# Editing a minibinder against a sigma-70 family sigma factor

The binder covers a mostly helical surface of a sigma-70 family RNA polymerase sigma factor. Hydrophobic and aromatic side chains lie among acidic residues and lysines, with the target's C-terminal tail along one edge.

Target sequence: MAQAMEKGRVIELLEYYKDIDGEVNIYRKIISDLTDQYYNPIGAIQCDGLPKGKNNISRQTENMALNIPDYVSGEIREYEAKVQQLQALKAQILQEVSRLKLKEKRIIFDFYMHNLKWEQVAVRNSYSERQCKNIRDTALETLSQRFEKNQIISQFKRIV

Starting binder, 63 residues: SEEERMKREFLRFLKKNDSRGAMRLIMRAERRNISPEFKRLFREFLRAMAKDESFDALIKKIQ

A model of the two together, with the target as the first chain:
């Protein structure tokens, strides 16, 4: 029992797909901002006789970044984990949609991921609107089963 | 002010548990100069999102 994901949830995930990159970029920007906040430009080496070299410079920069408080480092790790989760989710949604039959994946991409209207979907795919909606229904049934069996997709929480 | 309007809109999204709306608001605001206070609120939202926690504490701070 419970071998299929709710169709409303499938649709939510398909529509969410296009938002993922923007969210990842926001997390990456906050990670960068937090790292820069604790970067110490005065800590840049100004000592006479400091060995020159790419390796020495890289180590000094890492040491300055290691002054990040534990609670900030924990926050950064939480964001990095979320980025990895979101990128994995995006990849899995794409993979499951890409495994649909050609006519099915075209219509799913056009309607849910590119937000085309049914009139546009019909023209692009050379079907009637009724035929496109029937193909969409078959595709959603397939995705309902596949998304449920896909642990990354089925275990993903909050989209709302 | 524009920032106060954004804060009210942000609060409405949080109360509705509309994290996608709140995230889109943050993406728009990122292109603008916003106060350190509002940046802190966004950071708290992002942390709650990363940890799959409720927005209850954040809502109380805004009200």
């Amino acid at each position: 029992m419970a071998q299929a994901m709710e169709k409303g949830r499938v649709i939510e995930l398909l529509e969410y797909y296009k938002d993922i990159d923007g969210e990842v970029n926001i997390y990456r920007k906050i990670i960068s901002d937090l790292t820069d906040q604790y970067y110490n430009p005065i800590g840049a080496i100004q000592c006479d006789g400091l060995p020159k070299g790419k390796n020495n410079i890289s180590r000094q920069t890492e040491n300055m970044a290691l002054n990040i408080p534990d609670y900030v480092s924990g926050e950064i790790r939480e964001y990095e984990a979320k980025v990895q989760q979101l990128q994995a989710l995006k990849a899995q949604i794409l993979q499951e949609v890409s495994r649909l039959k050609l006519k099915e994946k075209r219509i799913i991409f056009d309607f849910y991921m590119h937000n085309l209207k049914w009139e546009q979907v019909a023209v692009r795919n050379s079907y009637s609107e009724r035929q496109c909606k029937n193909i969409r229904d078959t595709a959603l049934e397939t995705l309902s089963q596949r998304f449920e069996k896909n642990q990354i997709i089925s275990q993903f929480k909050r989209i709302v | 002010s524009e920032e106060e309007r954004m804060k009210r809109e942000f609060l409405r999204f949080l109360k509705k548990n509309d994290s996608r709306g709140a995230m889109r608001l943050i993406m728009r605001a990122e292109r603008r100069n916003i106060s350190p206070e509002f940046k802190r609120l966004f950071r708290e939202f992002l942390r709650a999102m990363a940890k799959d926690e409720s927005f209850d504490a954040l809502i109380k701070k805004i009200q």

All structures and outcomes here come from computational predictions of the binding interface, not from measurements. Each variant is compared with the parent sequence, the best design up to that point.

## R47D/E53Q

What happens when a salt-bridging arginine turns acidic? Binder Arg47, in helix 3, pairs with target Glu75 and Glu78, while loop residue Glu53 has no lasting partner. The variant scores about level with the parent sequence, which stays. Neither new residue holds a contact, and the binder sits differently, so the tie says little about Arg47's value in the original arrangement.

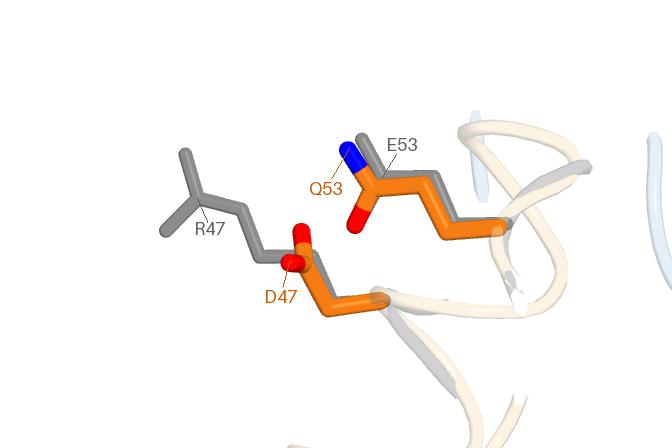
R47D/E53Q with the old binder laid onto the new pose, old side chains gray and new ones orange; target residues, blue elsewhere, are too distant to draw. These views use one predicted model apiece and draw its polar contacts as dashes; the discussion ignores those that don't recur across predictions.

## E53G

Can binder Glu53, with no regular target contact, become glycine? The variant is predicted to bind far worse, and the model cannot place it reliably. Lost contacts do not explain this, though glycine may make the loop too flexible.

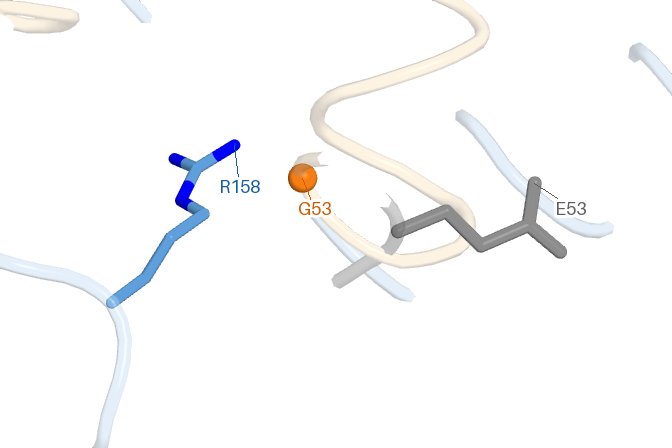
E53G beside target Arg158.

## R43E

What does reversing the charge of binder Arg43 do? This helix 3 residue forms a salt bridge with target Glu75. The variant is less likely to bind, by the model, and its position is uncertain. An attraction has probably become a repulsion between acids.

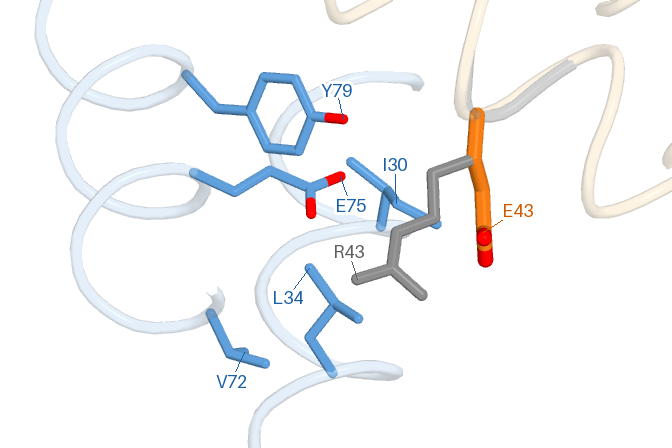
R43E laid onto the earlier pose, with target Ile30, Leu34, Val72, Glu75 and Tyr79.

## E30L/A50V

How do two more hydrophobic side chains fare? Binder Glu30, in helix 2, rests on target Ile26 and Lys29, and Ala50, in helix 3, on target Glu78 and Tyr79. The modelled interface improves greatly, making this the parent sequence.

Binder Leu30 only grazes the old partners, but Val50 nestles against target Tyr27, Tyr79 and Lys82. Binder Arg43 also reaches target Leu34, while Lys51 loses its packing on target Glu78 and Asp52 its bridge to target Lys82. Valine plausibly fills the space by the tyrosines better, although neither edit is tested alone.

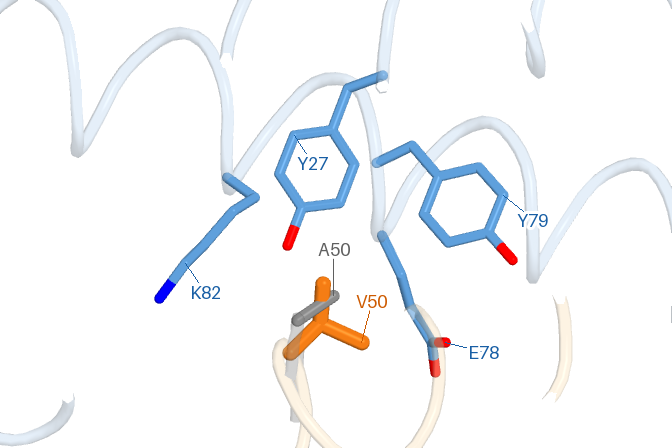
A50V among target Tyr27, Glu78, Tyr79 and Lys82.

## N17I/M23F

Is there room for isoleucine in a loop and a ring in helix 2? Binder Asn17 brushes target Arg158 and Val160, and Met23 lies against target Glu23, Ile26 and Tyr27. The variant scores far below the parent sequence, with no dependable placement. A rigid ring may fit poorly where methionine can bend, but N17I could also be responsible.

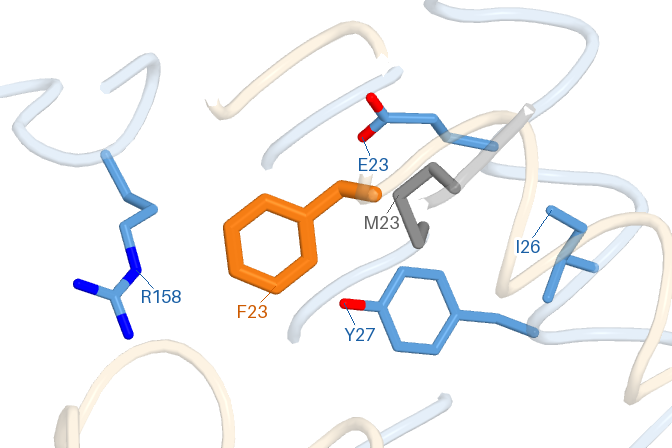
M23F laid onto the earlier pose, with target Glu23, Ile26, Tyr27 and Arg158.

## R20A/E53A

What if two charged residues shrink to alanine? Binder Arg20, in helix 2, touches target Tyr16 and Ile159 and pairs with Asp19, despite the nearby positive Lys18. Binder Glu53 now hydrogen-bonds to target Arg158 through backbone. The edits are predicted to weaken binding sharply, and no clear arrangement emerges. Losing arginine's reach and charge is a likely cause, though position 53 has already proved sensitive by itself.

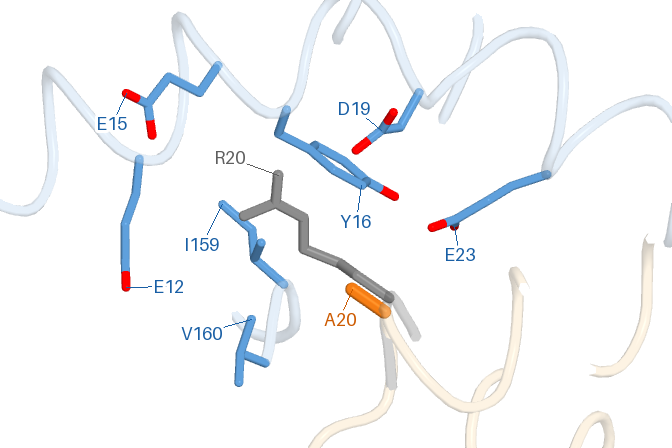
R20A with target residues including Tyr16, Asp19 and Ile159.

## L46F

Does phenylalanine suit the hydrophobic middle of the site? Binder Leu46, in helix 3, sits among target Ile26, Tyr27, Ile30 and Tyr79. The modelled interface deteriorates badly.

Phe46 keeps those neighbors, and binder Asp52 regains target Lys82. However, binder Ser19 loses its hydrogen bond to the backbone of target Ile159, Met23 leaves target Tyr27, and binder Ile26 leaves target Ile26. The larger ring seems to push helix 2 away.

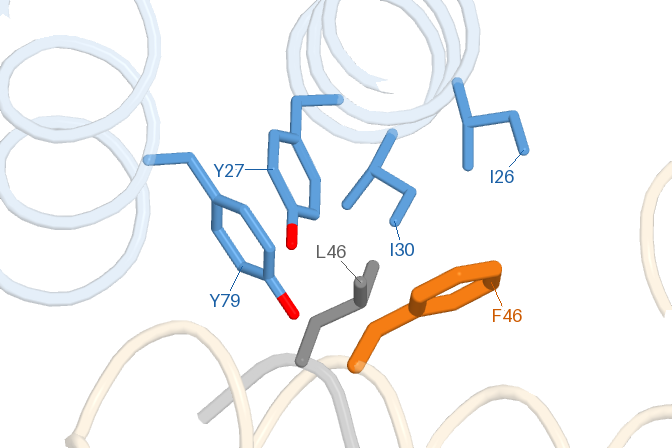
L46F among target Ile26, Tyr27, Ile30 and Tyr79.

## K39T/V50D

How does helix 3 respond to threonine at 39 and an acid at 50? Binder Lys39 just reaches target Asp33, and Val50 contacts target Tyr27, Tyr79 and Lys82. By the model, the variant is far less likely to bind, and where it sits is unclear. Burying a charge against the tyrosines, near target Glu78, is probably costly, though K39T may contribute.

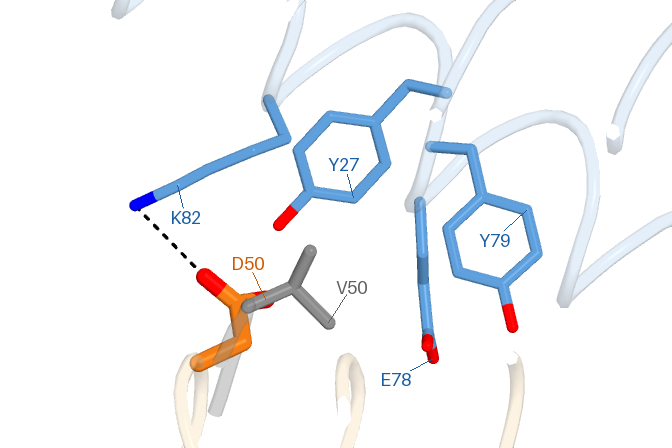
V50D with target Tyr27, Glu78, Tyr79 and Lys82.

## S19N/R24K/L30A

What follows from three modest edits along helix 2? Binder Ser19 hydrogen-bonds to the backbone of target Ile159, Arg24 pairs with target Asp19, and Leu30 skims target Ile26 and Lys29. The variant is predicted to bind much worse.

Binder Lys24 keeps the salt bridge and Ala30 still grazes target Ile26, but Asn19 trades the hydrogen bond for contact with target Val160. Binder Arg20 and Arg47 slip off target Ile159 and Tyr79, respectively. Several small losses may add up, with none singled out.

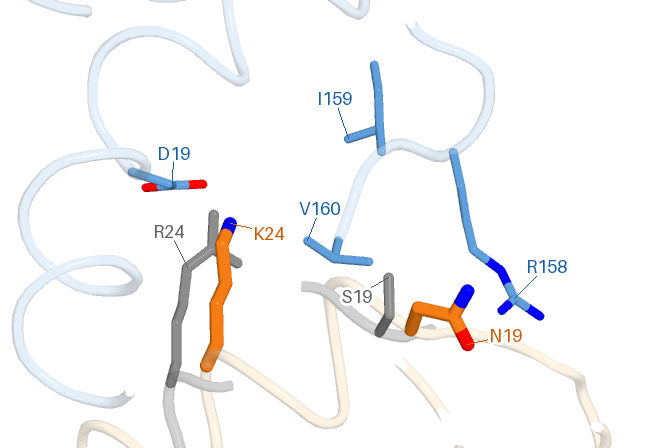
S19N/R24K near target Asp19, Arg158, Ile159 and Val160.

## M23Y/I26M

Can tyrosine and methionine serve on the contact face of helix 2? Binder Met23 touches target Glu23, Ile26 and Tyr27, and binder Ile26 meets target Ile26. The variant scores below the parent sequence.

Binder Tyr23 hydrogen-bonds to the backbone of target Glu23 but misses Tyr27, and Met26 makes only slight contact. Binder Val50 and Lys51 gain target Glu78, yet contacts with target Gly22 and Ile159 disappear, and binder Arg24 nears the like-charged target Lys18. Again, a ring at 23 may fit poorly, though it never appears alone.

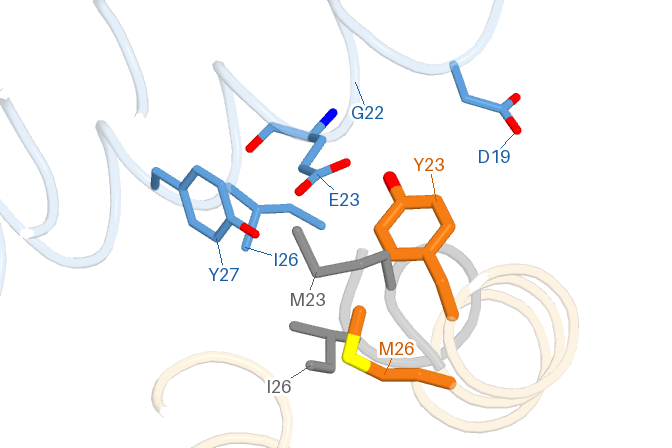
M23Y/I26M with target Asp19, Gly22, Glu23, Ile26 and Tyr27.

## F55Q

What does a polar residue do in place of binder Phe55, a loop residue leaning on target Arg158? This edit is predicted to strengthen binding and enters the parent sequence. Gln55 has no persistent partner. Binder Ser19 also loses its bond to target Ile159, Arg47 its contact with target Tyr79, and Met49 its contact with target Arg158. These losses leave the gain unexplained.

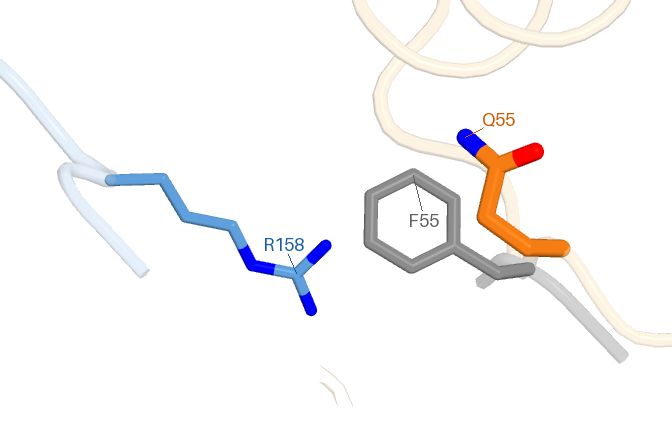
F55Q beside target Arg158.

## R43L/L46F

Does the ring at 46 behave differently alongside a leucine at 43? Binder Arg43 lies across target Ile30 and Leu34 and pairs with Glu75, while Leu46 contacts target Ile26, Tyr27, Ile30 and Tyr79. The variant scores far below the parent sequence and finds no convincing position. Leucine cannot form the salt bridge, but L46F alone already fares badly, so R43L's share is unknown.

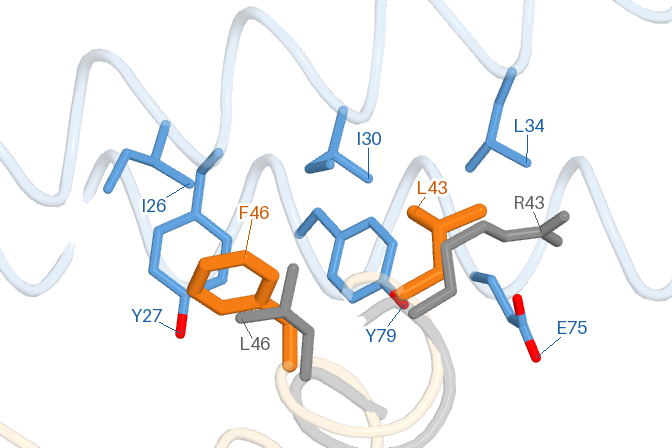
R43L/L46F with target Ile26, Tyr27, Ile30, Leu34, Glu75 and Tyr79.

## R31K/K51R

Does exchanging lysine and arginine matter? Binder Arg31, in helix 2, has no stable target contact, and Lys51, in helix 3, hardly reaches target Glu78. The variant is more likely to bind, by the model, and becomes the parent sequence. Lys31 remains unengaged, whereas Arg51 rests on target Glu78 and forms a salt bridge. Arginine's longer reach is the likelier explanation, although the edits come together.

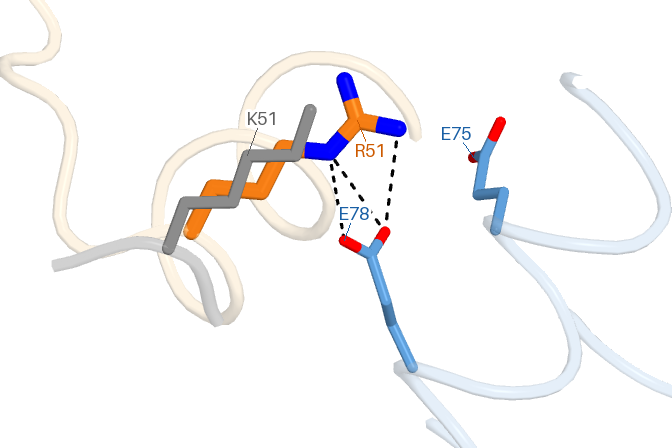
K51R near target Glu75 and Glu78.

## R47A

What happens when binder Arg47, which rests on and pairs with target Glu75, becomes alanine? The variant is predicted to bind far worse, and the model is unsure where to put it. The arginine probably helps anchor this arrangement. The earlier tie with R47D involved another parent sequence, a second edit and a different pose.

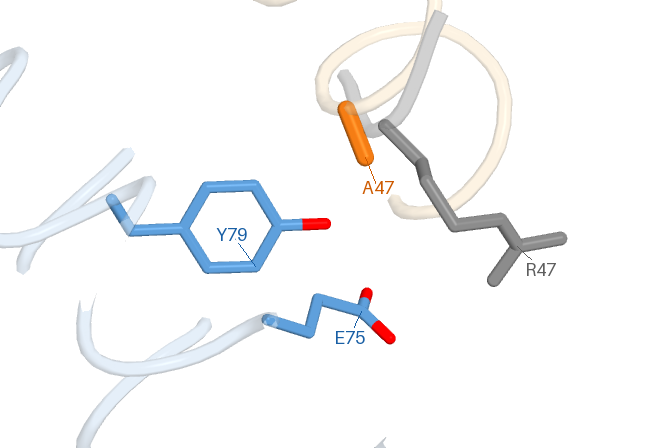
R47A laid onto the earlier pose, with target Glu75 and Tyr79.

## S19T/N33P/I62A

How much do three peripheral edits matter? Binder Ser19 now touches target Val160 and shares a backbone hydrogen bond with it. Loop residue Asn33 and helix 4 residue Ile62 make no consistent target contact. The modelled interface is essentially as good as before, and the parent sequence stays. Binder Thr19 only brushes target Ile159 and Val160, Arg20 loses its backbone bond to Val160, and Pro33 and Ala62 remain unengaged. Those tail bonds may be dispensable.

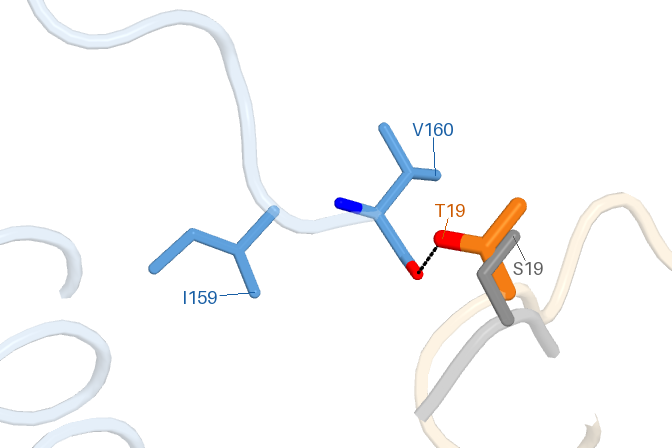
S19T beside target Ile159 and Val160.

## M27E/D52Y/Q55F

What comes of an acid in helix 2 and two aromatic loop residues? Binder Met27 contacts target Gly22 and Ile26, Asp52 pairs with target Lys157, and Gln55 has no regular partner. The variant scores above the parent sequence and replaces it.

Binder Glu27 retains only target Ile26, and Arg20 loses its backbone bond to target Val160. Tyr52 lies against target Lys157 and hydrogen-bonds to Lys82, while the restored Phe55 stays unengaged. Tyrosine's ring and hydroxyl could serve both lysines, but its contribution is not isolated.

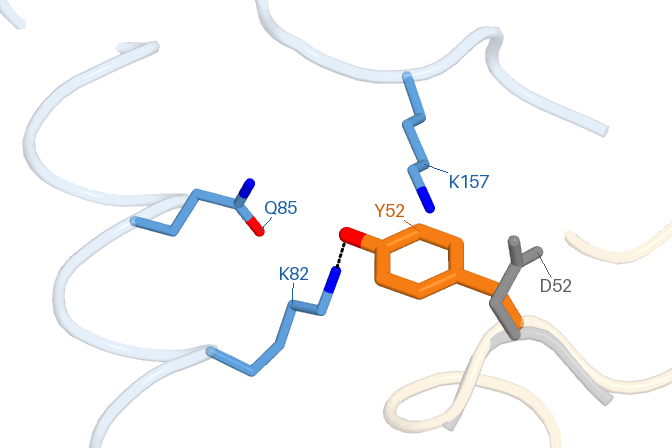
D52Y with target Lys82, Gln85 and Lys157.

## R24E/I26L/L30V

How does helix 2 take a charge reversal and two hydrophobic swaps? Binder Arg24 pairs with target Asp19, binder Ile26 meets target Ile26, and Leu30 grazes target Lys29. The edits are predicted to weaken binding greatly, leaving the binder's position unresolved. Repulsion between binder Glu24 and target Asp19 is plausible, though altered packing may contribute.

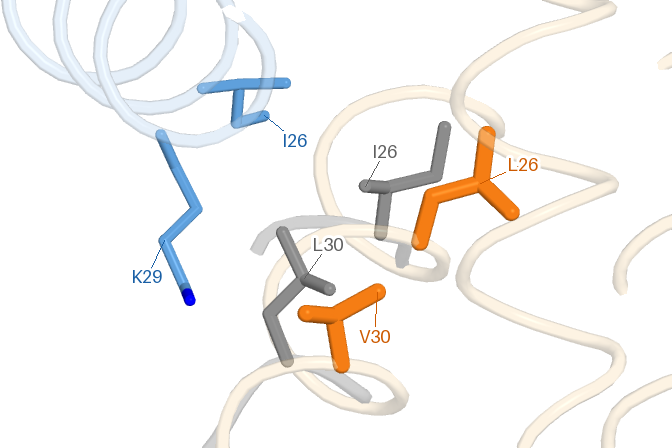
I26L/L30V laid onto the earlier pose, with target Ile26 and Lys29.

## What the target wants from a binder

The best design is the M27E/D52Y/Q55F variant, which differs from the start by M27E/E30L/R31K/A50V/K51R/D52Y. It is predicted to bind far better than the start, with a confidently modelled interface.

Final sequence: SEEERMKREFLRFLKKNDSRGAMRLIERALKRNISPEFKRLFREFLRAMVRYESFDALIKKIQ

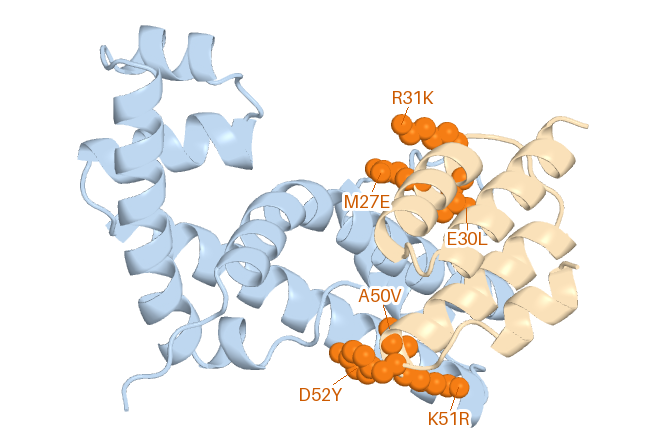
The final complex, target pale blue and binder pale orange, with side chains that differ from the start as orange spheres.

The predictions favor moderately sized, nonaromatic hydrophobic residues at the center: binder Met23, Ile26, Leu46 and Val50, covering target Ile26, Tyr27, Ile30 and Tyr79. Around them, they favor binder arginines facing target acids: 20 and 24 at Asp19, 43 and 47 at Glu75, and 51 at Glu78. At the edge, binder Tyr52 appears to suit target Lys82 and Lys157, while individual hydrogen bonds to the tail seem less important.

Single edits argue against phenylalanine at binder position 46, glutamate at 43, alanine at 47 and glycine at 53. Combined edits suggest, less firmly, avoiding rings at 23, acids at 24 or 50, and alanine at 20.